Target sequence: MRITLLLIFLITTAFSKDEDLPSIRKQYYEAVNNADAAHRFYDMIAAQKSEDPVILAYFGSAQALKARYSWNPYNKMAYLKRGISTLATAVSKSPDNLEIRFLRFSLEHYVPSFLGFSRDLDPDRRKIVELIEKKQFGSMDKDLLKNMVKFMEESKRCTPKELETMRNAMK

Starting binder sequence: DDANEAGGNSPETKELVRQAFLLIRARVAKRLAKKGITDPAVINAEAKKSFKRVMRNLPDEPGDDD

Predicted starting complex, target first:
């Protein structure tokens, strides 16, 4: 009995080697602002090979950051397509996760709509407002939520009613 | 290094890039037609300029005008 419990603990500690979500969020923020950080973030998140929908969404975002820093238009489009596909998979696995919806919305915001990579921009915006109104924040803390609402405001894609809804839910 | 690690030489990616150029050309043609410009050579030249700018900036600028 005690040998079995010890084996279980050893197995669980071996699976805890991957970067945790707070560390991933911090590295993603750095990656958005710096090409070298984007390459390191991509390498780190790709190596995890995670099936967790939130971590998968960060991988999709990392693929989009690789597109930003690719000057070859063919590789740029390939990375962007992969990033959108990865984000779509993450949404499909967890459609009511606020963080995942926001990661896809933020990418869709920065791509010209005529290229067909932002078809879900409006549904994602509406879902984000809905989840915030219902206070379905997942594991996002208060500071991350404030930064997300600030992005939604600065994007200029939300109606005044949608902005008011999000601000009221944050009070 | 970004040398084909994304699969940029694949037939699917080449078609994606071709479709992106055609969409950009169509938008340029529509804009120039409003100015009375229908010369295909002028449209093609402007489309090439616009394509280079769009590709350079992806995904780096809001693109909410369609």

The target is a tetratricopeptide repeat protein from Sphingobacteriaceae, possibly a single domain of it, and the binder is a 66-residue minibinder. The site is largely helical, spanning target residues K66 to R82 and L107 to F117, and mixes aromatic, aliphatic and basic side chains. The binder meets it with two helices and the loops at both ends of its chain. All structures and binding effects described here are inferred by computation, not observed in experiments.

Each design is compared with its parent, the best design up to that point.

## Design 1

Status of V to Y at position 54 with E to I at position 61: predicted affinity is about that of the parent. In binder helix 2, V54 only grazes target L115, whereas Y54 rests against target P112 and F114. In the C-terminal loop, I61 replaces a marginal glutamate, touching target P112 and forming a backbone hydrogen bond with target Y110. The added contacts bring no evident net benefit, and neither change is kept.

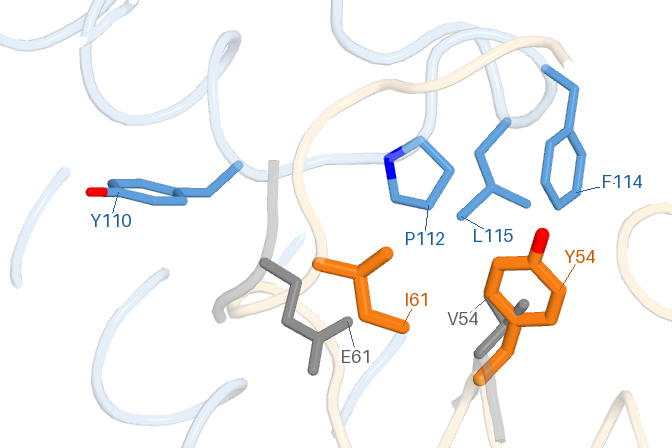
Changes at positions 54 and 61, with old side chains in gray, new ones in orange and target Y110, P112, F114 and L115 in blue. Only one of the repeated predictions is pictured each time, with dashes for its possible hydrogen bonds; the discussion ignores those that don't recur across predictions.

## Design 2

The variant with A to S at position 6 and L to V at position 16 is predicted to be a weaker binder than the parent. Binder A6, in the N-terminal loop, lies against target N75, A78 and Y79, while L16 in helix 1 reaches target M77, K81 and F117. The variant cannot be placed reliably. Added polarity at 6 or shorter reach at 16 could be responsible, and both are dropped.

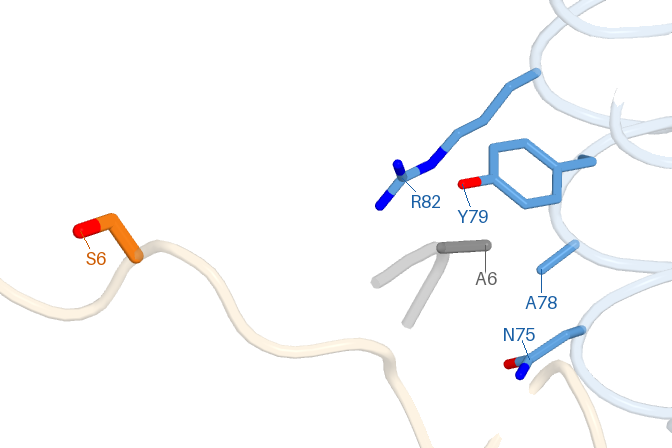
A to S at position 6, laid onto the parent's pose, with target N75, A78, Y79 and R82.

## Design 3

With R to Y at position 56, the binder is expected to hold the target much as the parent does. Either side chain at this helix 2 position merely brushes target K76, suggesting a peripheral role. Binder L16 loses its contact with target F117, and the parent stands.

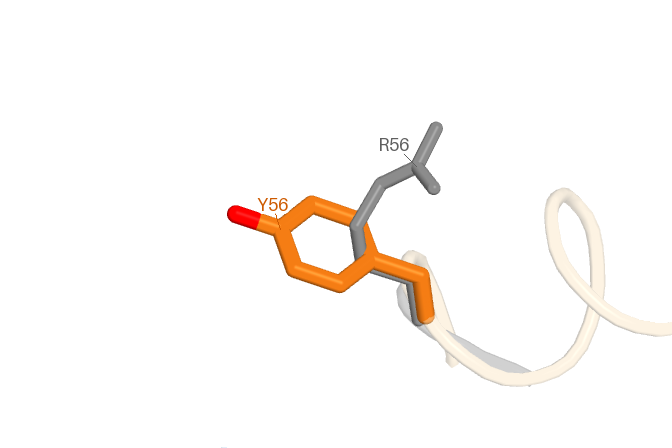
R to Y at position 56, with no target residue near enough to be drawn.

## Design 4

For L to F at position 16, predicted affinity declines. Leucine sits among target M77, K81 and F117, but the phenylalanine variant yields no dependable pose. A rigid ring may fit this spot less well than a branched aliphatic chain, so leucine stays.

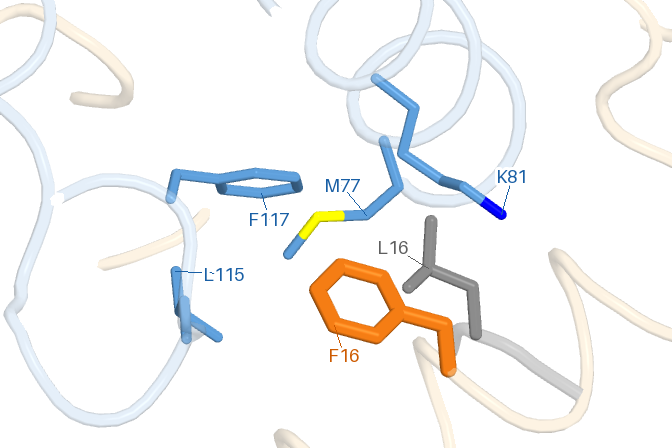
L to F at position 16, with target M77, K81, L115 and F117.

## Design 5

All told, the variant with L to K at position 23 is predicted to bind more strongly. Both residues contact target F114 from helix 1. Lysine can lay its methylene groups on a ring while leaving its charge in water, but the unchanged contacts do not explain the gain. This design becomes the parent.

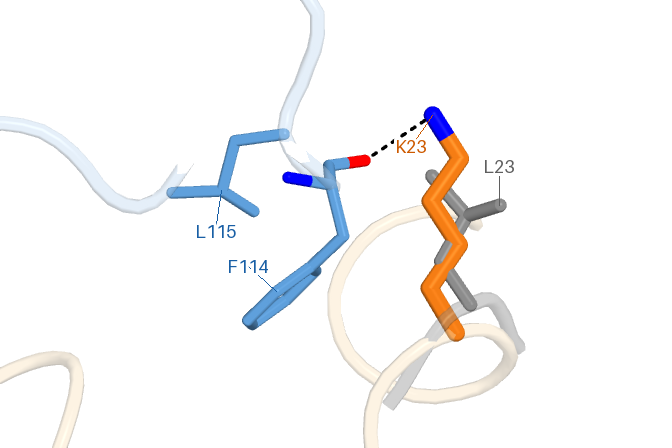
L to K at position 23, with target F114 and L115.

## Design 6

Status of T to Y at position 13: computed affinity falls below the parent's. From helix 1, T13 touches target Y74 and A78. Tyrosine keeps A78 but exchanges Y74 for K81, perhaps because it is too large to settle beside the target ring. The change is discarded.

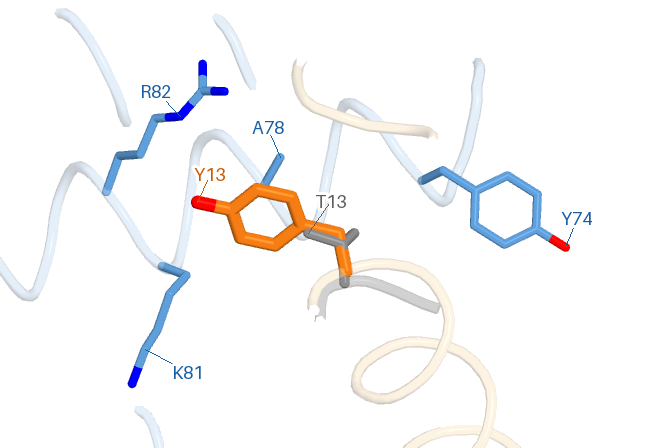
T to Y at position 13, with target Y74, A78, K81 and R82.

## Design 7

The variant with K to S at position 14 is a weaker binder in the model. The long helix 1 lysine lies against target Y74, which serine hardly reaches. Losing cover over this ring probably accounts for the decline, and K14 is retained.

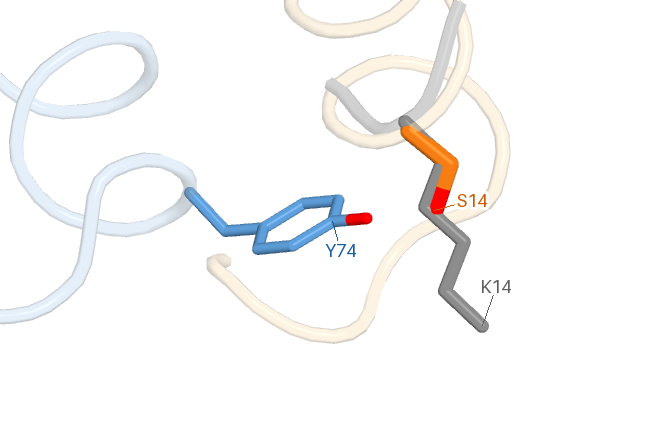
K to S at position 14, with target Y74.

## Design 8

With T to I at position 13 and D to S at position 64, the binder is predicted to grip more tightly. I13 preserves the contacts with target Y74 and A78, replacing a hydroxyl with hydrocarbon. In the C-terminal loop, the previously marginal position 64 gains a backbone-mediated hydrogen bond to target S113. Binder E61 and G63 add backbone bonds with target V111, although binder E5 loses its hydrogen bond to target Y79. Either change could supply the benefit, and both are carried forward.

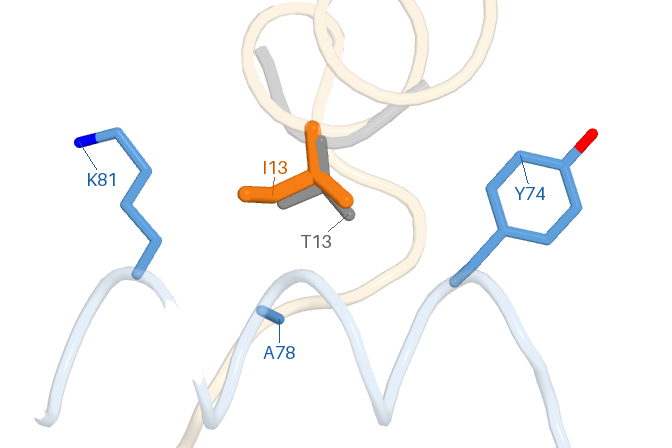
T to I at position 13, with target Y74, A78 and K81.

## Design 9

For M to L at position 55 with R to E at position 56, predicted affinity drops sharply. In the parent, M55 extends from helix 2 onto target P73 and M77, while R56 is peripheral. No reliable pose emerges for the variant. Leucine may fail to reproduce methionine's flexible fit, but the charge reversal could also matter. Neither change is kept.

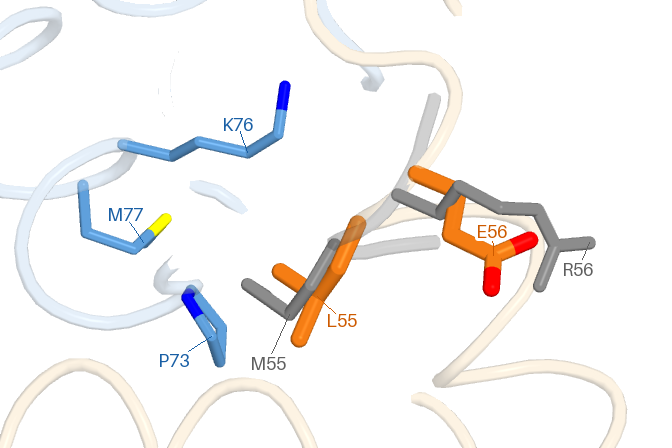
Changes at positions 55 and 56, with target P73, K76 and M77.

## Design 10

All told, the variant with P to L at position 59 is predicted to bind far more strongly. This loop proline touches target A67, R68 and L107. Leucine retains these and also reaches target A64 and L80, apparently filling a largely nonpolar pocket. Its backbone, which now has the amide hydrogen that proline lacks, bonds with target R68 and Y110.

Elsewhere, binder A3 and E5 gain hydrogen bonds to target N75 and Y79, and binder L58 trades its hydrogen bond to target K76 for packing. Binder D60 no longer packs against target R68, and E61 loses its bond with target V111. This design is the new parent.

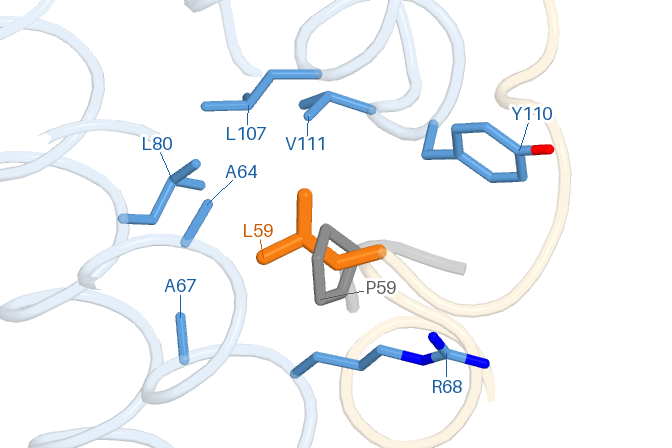
P to L at position 59, with target A64, A67, R68, L80, L107, Y110 and V111.

## Design 11

Status of D to L at position 2 with N to V at position 4: predicted affinity is essentially retained. Binder position 2 loses its hydrogen bond to target N75, V4 only skims target Y42, and binder E5 loses its salt bridge to target K66. These N-terminal interactions seem to contribute little, perhaps because they are exposed to solvent. The parent stands.

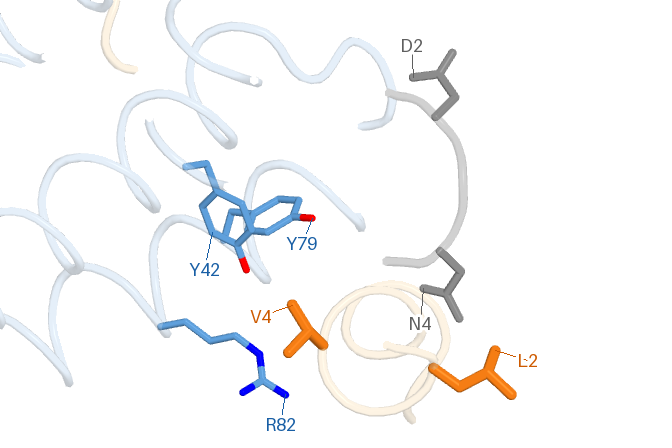
Changes at positions 2 and 4, with the parent laid onto the new pose, beside target Y42, Y79 and R82.

## Design 12

The variant with L to F at position 16, now made on the current parent, is predicted to be the weaker binder. This time a pose is obtained, in which F16 touches target M77 and F117 but misses K81. Binder L58 gains contact with target M77, evidently without compensating. Leucine again appears the better shape and is kept.

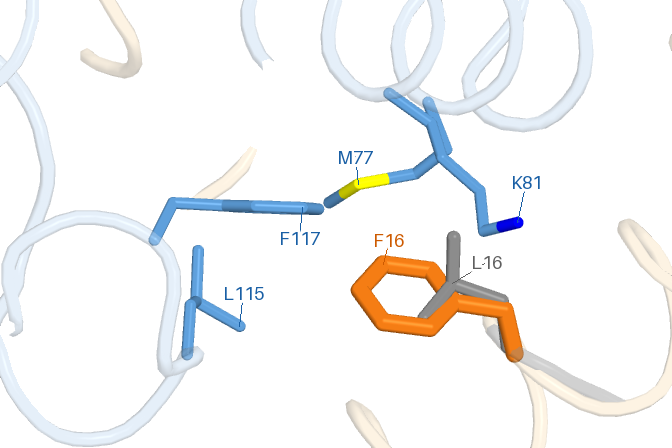
L to F at position 16, with target M77, K81, L115 and F117.

## Design 13

With R to T at position 27 and L to R at position 58, the binder is expected to attach much more loosely. T27 in helix 1 gives up arginine's contact with target F114. Loop residue L58 lies against target K76, V111 and L115, whereas R58 only grazes target R68, plausibly because a positive charge suits neither the nonpolar patch nor its basic neighbors. The pose shifts, and binder L16 and L59 lose target F117 and A67, respectively. The two effects cannot be separated, and both changes are dropped.

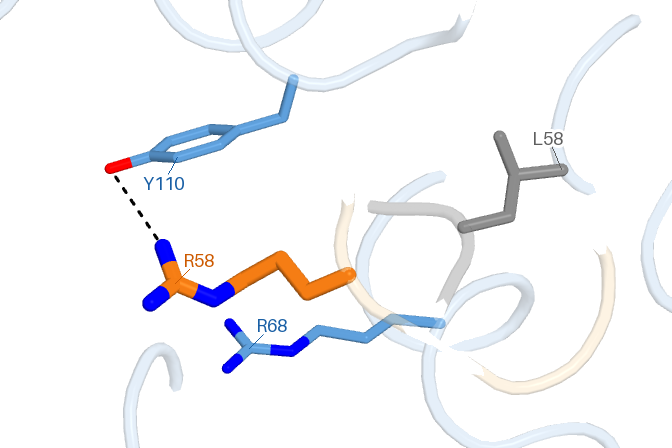
L to R at position 58, with the parent laid onto the new pose, beside target R68 and Y110.

## Design 14

For N to D at position 4 with E to K at position 61, computed affinity holds roughly steady. Before and after, these loop positions make only glancing contact with target N75 and Y110, respectively, which may explain the tolerance of altered charge. Binder L59 loses its hydrogen bond to target R68. Neither change is adopted.

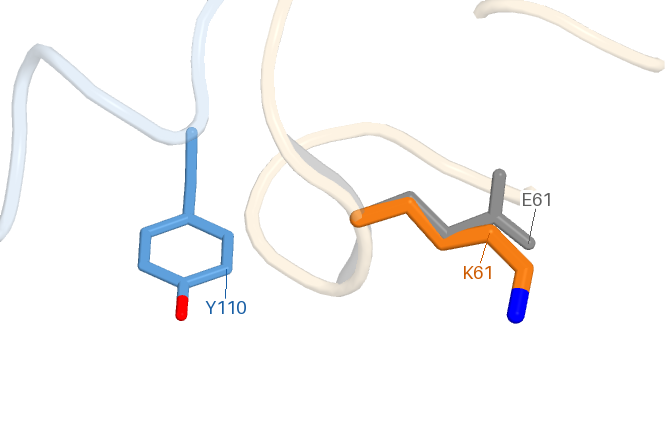
E to K at position 61, with target Y110.

## Design 15

All told, the variant with E to L at position 61 is predicted to bind more weakly. Leucine makes fuller contact with target Y110, and binder L59 gains target V111. However, binder A3, L16 and L58 lose target N75, F117 and L115, respectively. The local gain may come at the expense of the wider fit, and E61 stays.

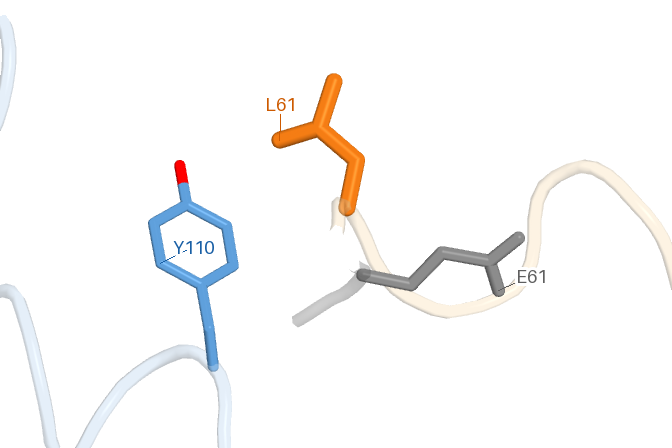
E to L at position 61, with target Y110.

## Design 16

Status of L to G at position 59: predicted affinity is diminished. Glycine keeps the backbone hydrogen bonds with target R68 and Y110 but leaves the pocket empty. Binder L58 also slips from target K76 and L115 toward P112. The backbone bonds alone thus appear insufficient, and leucine is retained.

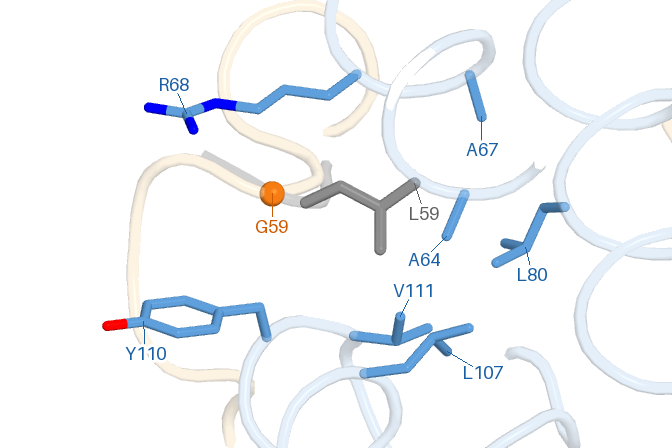
L to G at position 59, with target A64, A67, R68, L80, L107, Y110 and V111.

## Final design and target preferences

The best design overall is design 10, which carries I13, K23, L59 and S64. It has a confidently modelled interface and is predicted to bind far better than the starting binder.

Final binder sequence: DDANEAGGNSPEIKELVRQAFLKIRARVAKRLAKKGITDPAVINAEAKKSFKRVMRNLLDEPGSDD

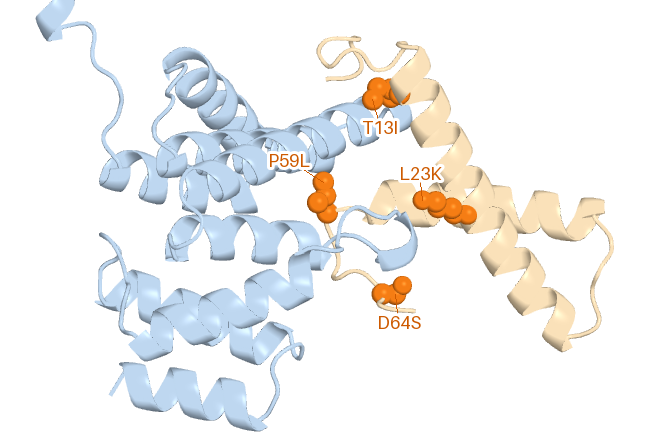
The final complex, with the target in pale blue, the binder in pale orange and side chains that differ from the start as orange spheres.

The predictions most clearly favor leucine at binder position 59, filling the pocket of target A64, A67, R68, L80 and L107. Along helix 1, they favor a compact residue such as isoleucine at 13 and a long one at 14, both against target Y74, with leucine at 16 over target M77 and F117 and lysine at 23 beside target F114. On evidence from paired changes only, they also support M55 on target P73 and M77, L58 on target V111 and L115, R27 on target F114 and S64 near target S113.

The predictions argue against aromatic rings at binder positions 13 and 16, short side chains at 14 and 59, leucine at 61 and probably a positive charge at 58. Positions 2, 4, 54 and 56 tolerate some substitutions but show no predicted gain from them.